# Substitutions in an antibody Fv against dynein light chain

The target is dynein light chain from Digenea: MTLNRAVVENYDMPNEMQEDAVRMAIDAVQRYSVPKDIAAHLKREFDKKYEPAWHCVVGREFGSCVMHESERFIYFYLDGKAFMLYRCGQ

The starting Fv, numbered sequentially along each chain: VH: QVQLVESGGGVVQPGRSLRLSCAASGFFLSIYSMHWVRQAPGKGLEWVAVILNARGRTYSVDSVKGRFTISRDNSKNTLFLQMNSLRAEDTAVYYCAKLSRLSRGVYYMDVWGQGTTVTVSS VL: QSVLTQPPSVSAAPGQKVTISCSGSSSIIGRSGVSWYQQLPGTAPKLLIYDNSKRASGIPDRFSGSKSGTSTTLGITGLQTGDEADYYCGTYDISSSRFVFGGGTKLTVL

All structures and outcomes here are computational predictions, and none has been tested by experiment.

1. With the starting design as the reference, what is the effect of asparagine in place of heavy-chain Ser100 and alanine in place of heavy-chain Leu102? Predicted affinity increases greatly, and this mutant becomes the reference. The starting Fv cannot be placed reliably on the target, whereas now Asn100 grazes target Asn15 and Ala102 grazes target Pro14 and Glu71. Such faint contacts do not explain the gain, and neither substitution can be credited alone.

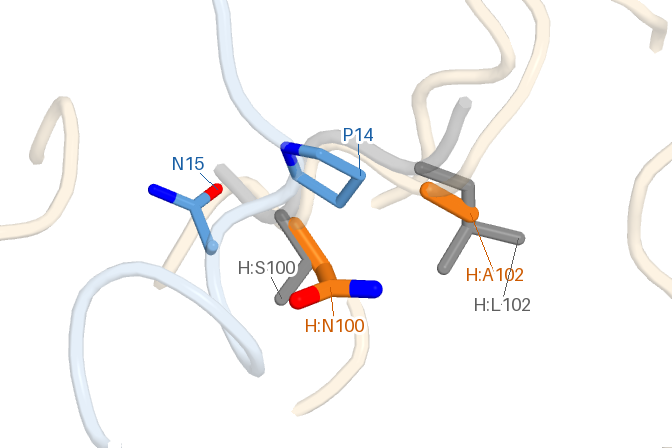
Heavy-chain Ser100 to asparagine and Leu102 to alanine near target Pro14 and Asn15, with old side chains gray, new ones orange and target residues blue. Throughout, dashed lines are the polar contacts of just the one model drawn; some don't hold up in repeat predictions, and the text doesn't count them.

2. How does the design fare with arginine in place of heavy-chain Ala54 and threonine in place of heavy-chain Ser103? It scores below the reference, which stands. Position 54 trades contact with target Tyr11 for a hydrogen bond to target Asn10, while Thr103 rests against target Pro14, which serine only brushed. Either substitution could be responsible.

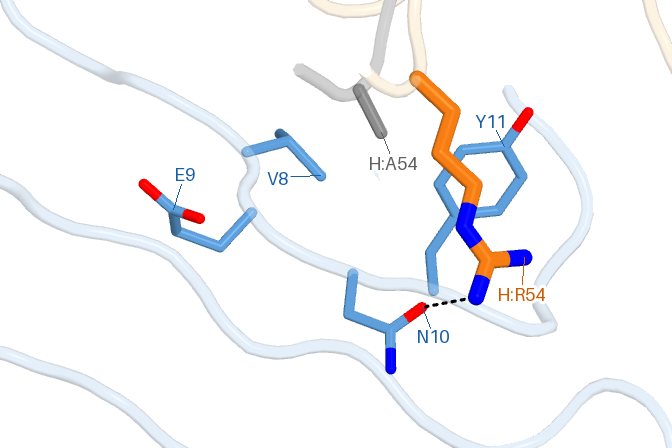
Heavy-chain Ala54 to arginine, with target Val8, Glu9, Asn10 and Tyr11.

3. What does valine in place of heavy-chain Ile31 do? Predicted affinity is about unchanged, and isoleucine stays. Both residues lie against target Gln18, Glu19 and Val22 and hydrogen-bond through their backbone to target Asn15, so the smaller branched side chain appears sufficient in this part of CDR-H1.

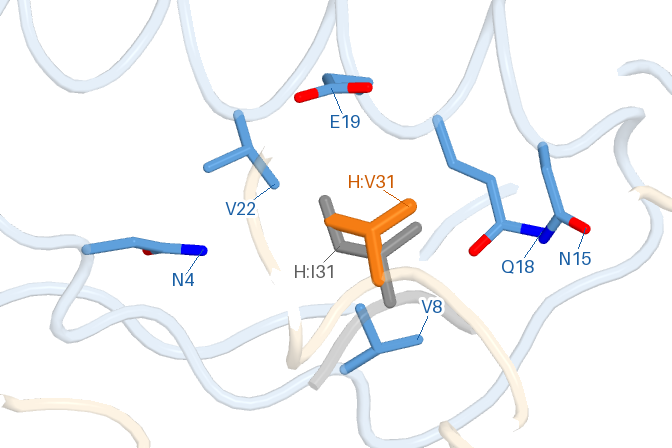
Heavy-chain Ile31 to valine, with target Asn4, Val8, Asn15, Gln18, Glu19 and Val22.

4. What follows from arginine in place of heavy-chain Gly105, in CDR-H3? The mutant is predicted to bind more tightly and becomes the reference. Glycine's backbone hydrogen bond to target Glu71 disappears, and arginine makes no lasting target contact. However, heavy-chain Arg101 gains contact with target Tyr11 and a hydrogen bond to the target Met13 backbone, and heavy-chain Arg104 bonds to target Ser70. The benefit may be indirect, through a reshaped loop.

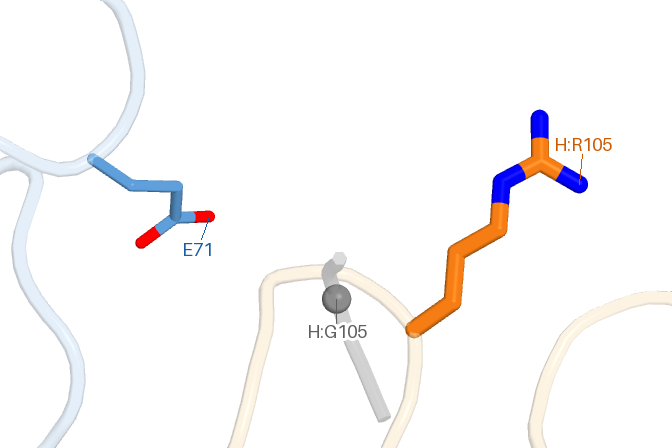
Heavy-chain Gly105 to arginine, with target Glu71.

5. How does isoleucine in place of heavy-chain Ser30 compare? It scores about level with the reference and is not kept. Serine's hydrogen bond to the target Ala6 backbone gives way to glancing contacts with target Leu3 and Ala6, while heavy-chain Ile31 gains packing against target Asn15. That hydrogen bond seems dispensable.

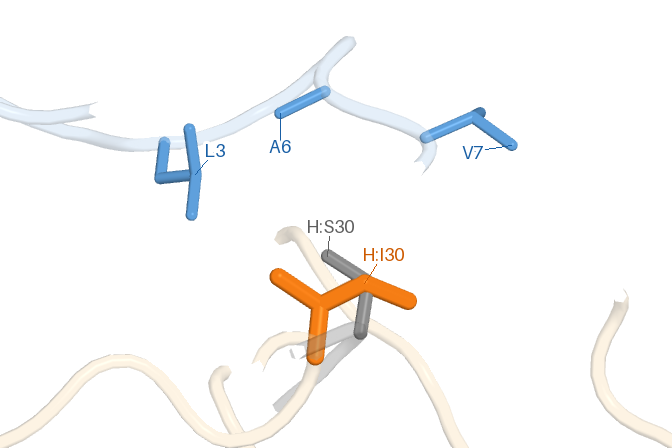
Heavy-chain Ser30 to isoleucine, with target Leu3, Ala6 and Val7.

6. What happens with aspartate in place of heavy-chain Ser33 and arginine in place of heavy-chain Ala54? Predicted affinity increases, and both enter the reference. Position 33 has no persistent target contact before or after. Arg54 keeps alanine's contact with target Tyr11 and adds packing and a hydrogen bond with target Asn10. Nearby, heavy-chain Arg55 gains hydrogen bonds to the backbone of target Val8 and Glu9, and heavy-chain Asn53 switches its bond from target Tyr11 to Gln18. CDR-H2 may fit this strand better, but Arg54 was also in mutant 2, which lost ground, so the credit belongs to the pair.

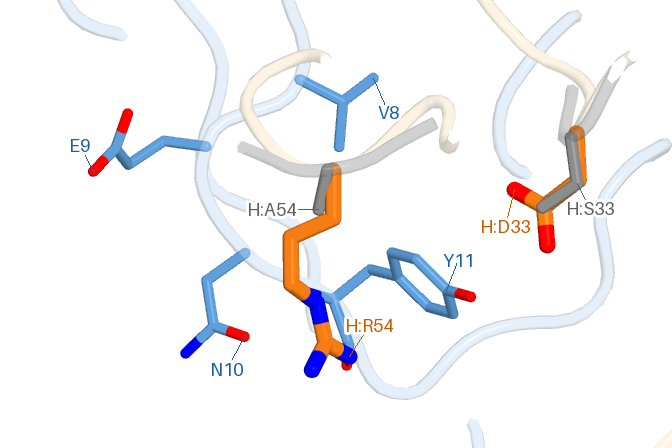
Heavy-chain Ser33 to aspartate and Ala54 to arginine, with target Val8, Glu9, Asn10 and Tyr11.

7. Does valine in place of heavy-chain Ala102 alter the prediction? Predicted affinity holds about steady, and alanine remains. Either residue only skims target Pro14. Heavy-chain Arg104 loses its hydrogen bond to target Ser70, suggesting that this bond contributes little.

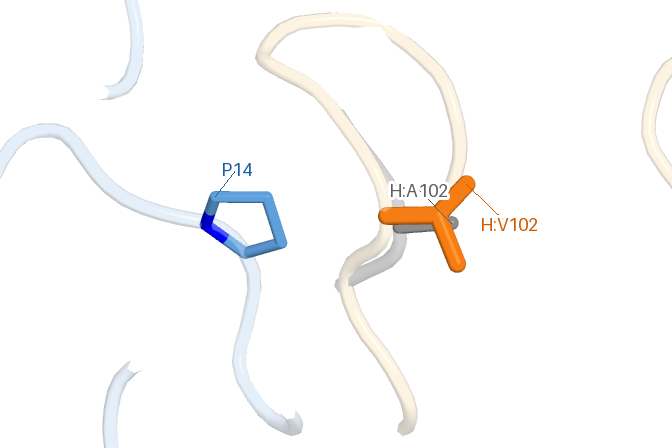
Heavy-chain Ala102 to valine, with target Pro14.

8. What comes of isoleucine in place of heavy-chain Arg54 and asparagine in place of heavy-chain Arg101? The mutant scores far below the reference, and its position on the target becomes uncertain. In the reference, Arg54 engages target Asn10 and Tyr11, while Arg101 forms salt bridges with target Asp12 and Glu71 and also contacts target Tyr11, Met13 and Asn15. Short, neutral asparagine probably cannot sustain that network, although its effect is not isolated.

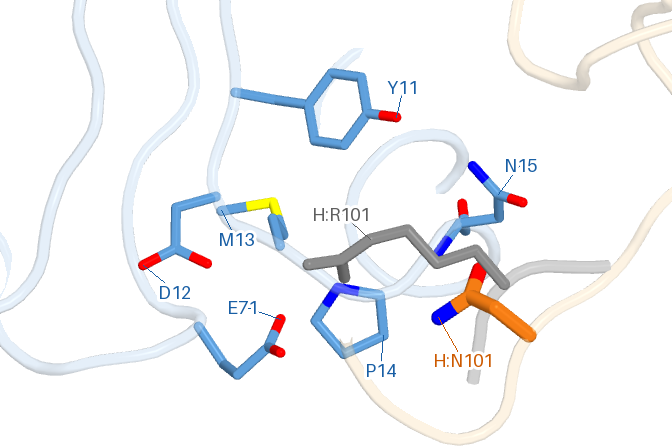
Heavy-chain Arg101 to asparagine, laid onto the reference pose, with target Tyr11, Asp12, Met13, Pro14, Asn15 and Glu71.

9. What about serine in place of heavy-chain Ile31 and asparagine in place of heavy-chain Arg104? Predicted affinity decreases, so neither is kept. Ser31 still meets target Glu19 but no longer lies against Gln18 or Val22. Asn104 retains the backbone hydrogen bond to target Glu71 but lacks arginine's salt bridge to target Asp12 and bond to Ser70. Lost nonpolar surface, lost charge pairing or both could account for the drop.

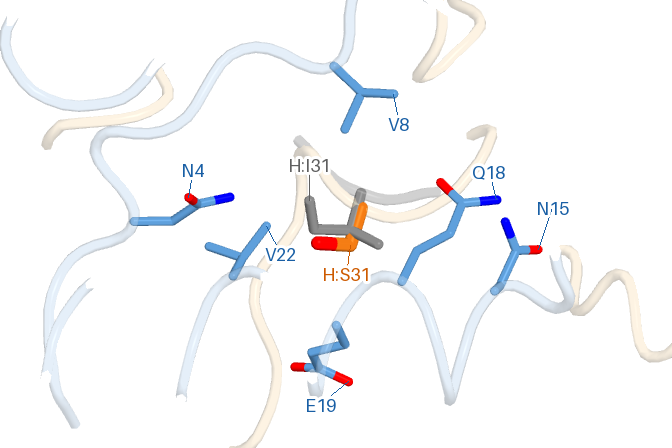
Heavy-chain Ile31 to serine, with target Asn4, Val8, Asn15, Gln18, Glu19 and Val22.

10. Where does leucine in place of heavy-chain Arg55 leave the design? It scores about the same, and the reference is retained. The salt bridge to target Glu9 and the hydrogen bond to its backbone go, but leucine still leans on Glu9 and pairs backbone to backbone with target Val8. Heavy-chain Arg54 now bonds to the Glu9 backbone, which may compensate.

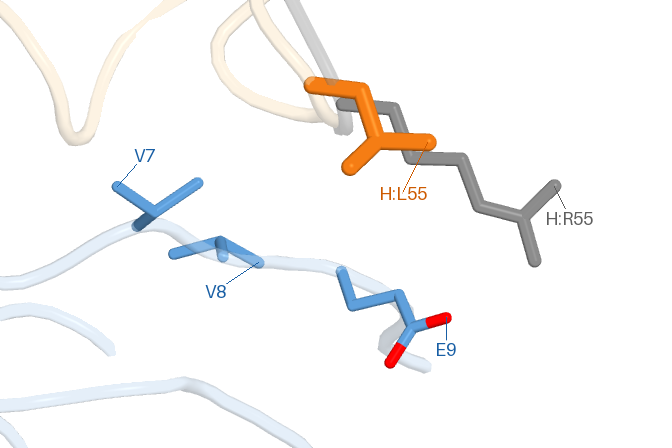
Heavy-chain Arg55 to leucine, with target Val7, Val8 and Glu9.

11. What is the result of glutamine in place of heavy-chain Tyr32? The mutant is predicted to bind much more weakly, and tyrosine stays. Glutamine preserves contact with target Asn15 but loses both packing and hydrogen bonding with target Glu19. Heavy-chain Ile31 also loses its backbone bond to target Asn15 and its contact with Gln18. The rigid ring and its hydroxyl seem to brace CDR-H1 against this helix.

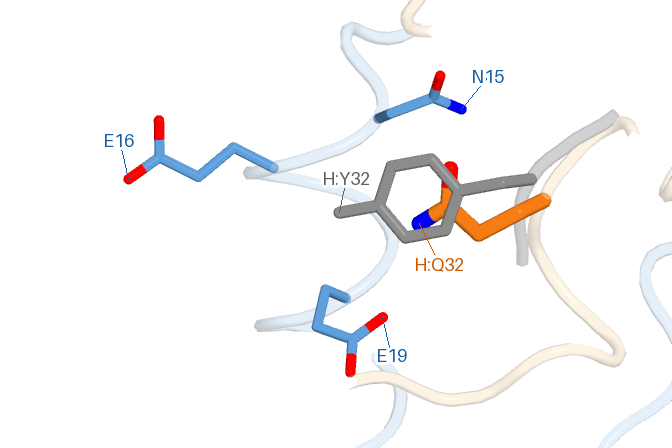
Heavy-chain Tyr32 to glutamine, with target Asn15, Glu16 and Glu19.

12. How does glycine in place of heavy-chain Arg54 perform? It scores below the reference and is set aside. The contacts with target Asn10 and Tyr11 vanish, leaving a faint touch on target Val8, and heavy-chain Ile31 loses its packing against target Gln18 and Val22. A side chain here probably helps seat the neighboring loop as well as its own.

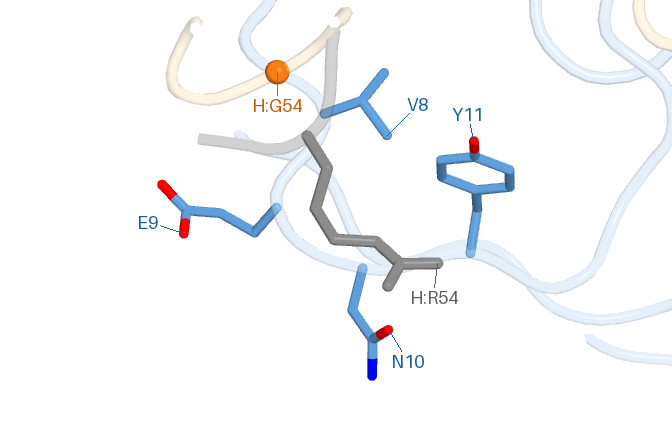
Heavy-chain Arg54 to glycine, with target Val8, Glu9, Asn10 and Tyr11.

13. What does arginine in place of heavy-chain Asn53 bring? Predicted affinity decreases, and asparagine is retained. Both residues contact target Tyr11 and hydrogen-bond to target Gln18, so their own contacts do not explain the difference. The bulkier arginine may displace CDR-H1, since heavy-chain Ser30 loses its bond to target Ala6, and heavy-chain Ile31 loses its bond to target Asn15 and contact with Val22.

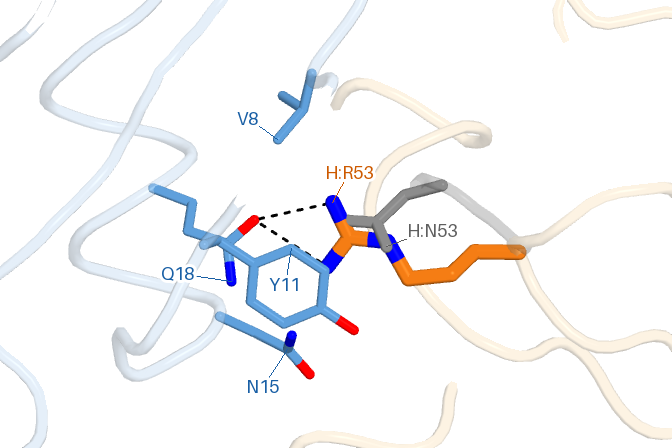
Heavy-chain Asn53 to arginine, with target Val8, Tyr11, Asn15 and Gln18.

14. What is predicted for glycine in place of heavy-chain Ser30 and histidine in place of heavy-chain Arg101? The pair scores far below the reference and is dropped. Gly30 lacks serine's hydrogen bonds to target Asn4 and Ala6. His101 keeps the backbone bonds to target Asn15 and hydrogen-bonds to target Glu71, but the salt bridges to target Asp12 and Glu71 are gone, along with the Tyr11 and Met13 contacts. Because position 30 tolerated isoleucine, losing Arg101 is the likelier cause, though glycine may contribute.

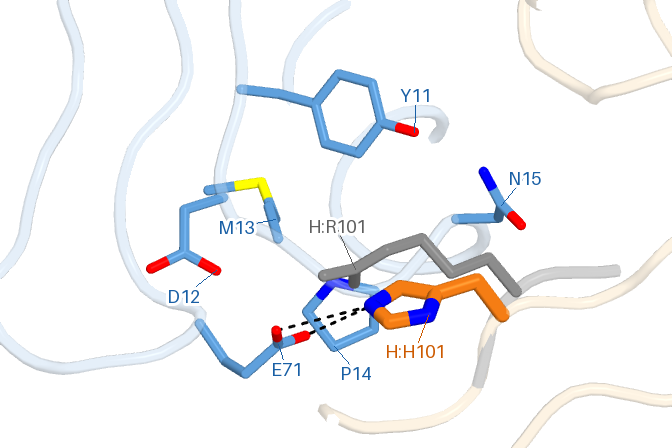
Heavy-chain Arg101 to histidine, with target Tyr11, Asp12, Met13, Pro14, Asn15 and Glu71.

15. How does the design respond to aspartate in place of heavy-chain Leu99? It is predicted to bind more weakly, so leucine remains. Both residues make only marginal contact with target Asn15. The bond from heavy-chain Arg104 to target Ser70 is lost, but mutant 7 tolerated that, so the contacts leave this result unexplained.

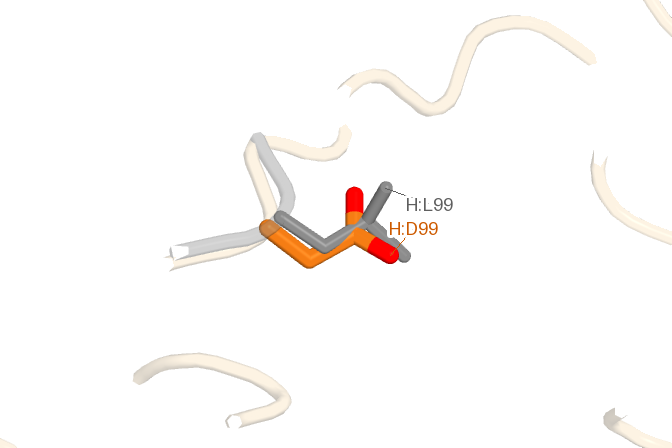
Heavy-chain Leu99 to aspartate, with no target residue close enough to be drawn.

16. What do arginine in place of heavy-chain Tyr32 and methionine in place of heavy-chain Arg54 do together? Predicted affinity decreases, and the reference stands. Arg32 keeps contact with target Asn15 and forms a salt bridge with target Glu19, yet heavy-chain Ile31 loses its backbone bond to Asn15. Met54 lies along target Glu9, Asn10 and Tyr11 without arginine's hydrogen bond. The drop is smaller than in mutant 11, hinting that pairing with Glu19 partly replaces tyrosine's role.

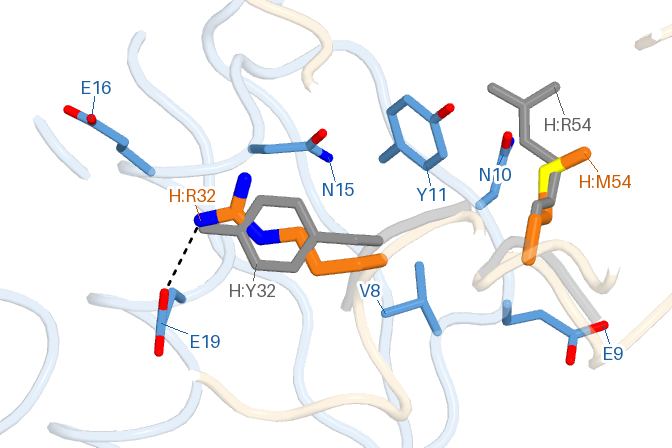
Heavy-chain Tyr32 to arginine and Arg54 to methionine, with target Val8 to Tyr11, Asn15, Glu16 and Glu19.

17. What is the outcome with leucine in place of heavy-chain Tyr32 and glutamine in place of heavy-chain Arg54? Predicted affinity decreases sharply, and neither is adopted. Leu32 touches target Asn15 but has no polar group for target Glu19, and heavy-chain Phe28 and Ile31 lose their backbone bonds to that helix. Gln54 bonds to the target Glu9 backbone instead of Asn10 and leaves target Tyr11. The resemblance to mutant 11 points to position 32, without excluding position 54.

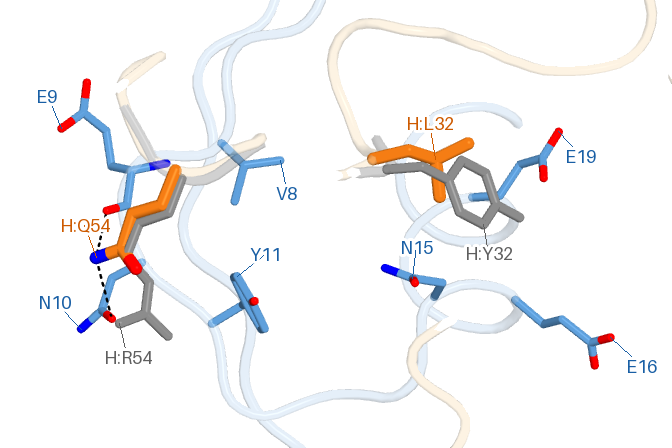
Heavy-chain Tyr32 to leucine and Arg54 to glutamine, with target Val8 to Tyr11, Asn15, Glu16 and Glu19.

18. How do isoleucine in place of heavy-chain Arg54 and lysine in place of heavy-chain Arg104 fare? The mutant scores below the reference and is not kept. Ile54 sits against target Val8, Glu9 and Tyr11 without bonding to Asn10, and heavy-chain Arg55 loses its hydrogen bonds to that strand. Lys104, although positive, keeps only the backbone bond to target Glu71, missing target Asp12 and Ser70. Either loss might explain the result.

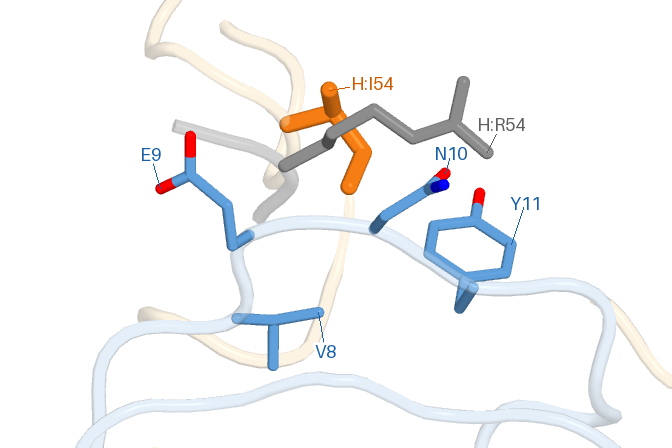
Heavy-chain Arg54 to isoleucine, with target Val8, Glu9, Asn10 and Tyr11.

The best design overall is mutant 6, which scores far above the start and has a confidently predicted interface. It carries the heavy-chain substitutions Asp33, Arg54, Asn100, Ala102 and Arg105.

Its sequence is: VH: QVQLVESGGGVVQPGRSLRLSCAASGFFLSIYDMHWVRQAPGKGLEWVAVILNRRGRTYSVDSVKGRFTISRDNSKNTLFLQMNSLRAEDTAVYYCAKLNRASRRVYYMDVWGQGTTVTVSS VL: QSVLTQPPSVSAAPGQKVTISCSGSSSIIGRSGVSWYQQLPGTAPKLLIYDNSKRASGIPDRFSGSKSGTSTTLGITGLQTGDEADYYCGTYDISSSRFVFGGGTKLTVL

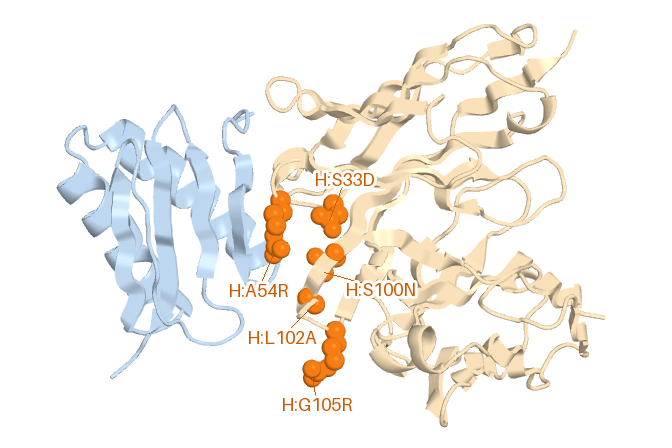
The whole final complex, with the target pale blue, the binder pale orange and side chains that differ from the start as orange spheres.

The predictions favor an interface carried by the heavy-chain loops. Against the target helix from Asn15 to Ile26, the clearest preference is for heavy-chain Tyr32, whose ring and hydroxyl engage target Asn15 and Glu19. Heavy-chain position 31 suits a branched nonpolar residue, isoleucine or valine. Heavy-chain Phe28 also covers this helix, though it is never varied.

Along the target strand from Val8 to Tyr11, the predictions favor compact asparagine at heavy-chain position 53 and arginine at 54, the latter adopted together with Asp33. Facing the acidic target residues Asp12 and Glu71, they favor arginine at heavy-chain positions 101 and 104, although that evidence comes from paired substitutions. They also favor the CDR-H3 built with heavy-chain Asn100, Ala102 and Arg105, which themselves have little or no target contact.

The heavy chain tolerates isoleucine at 30, leucine at 55 and valine at 102. The predictions argue against replacing its Tyr32, Arg101 or Arg104, and against arginine at 53, glycine at 54 or aspartate at 99.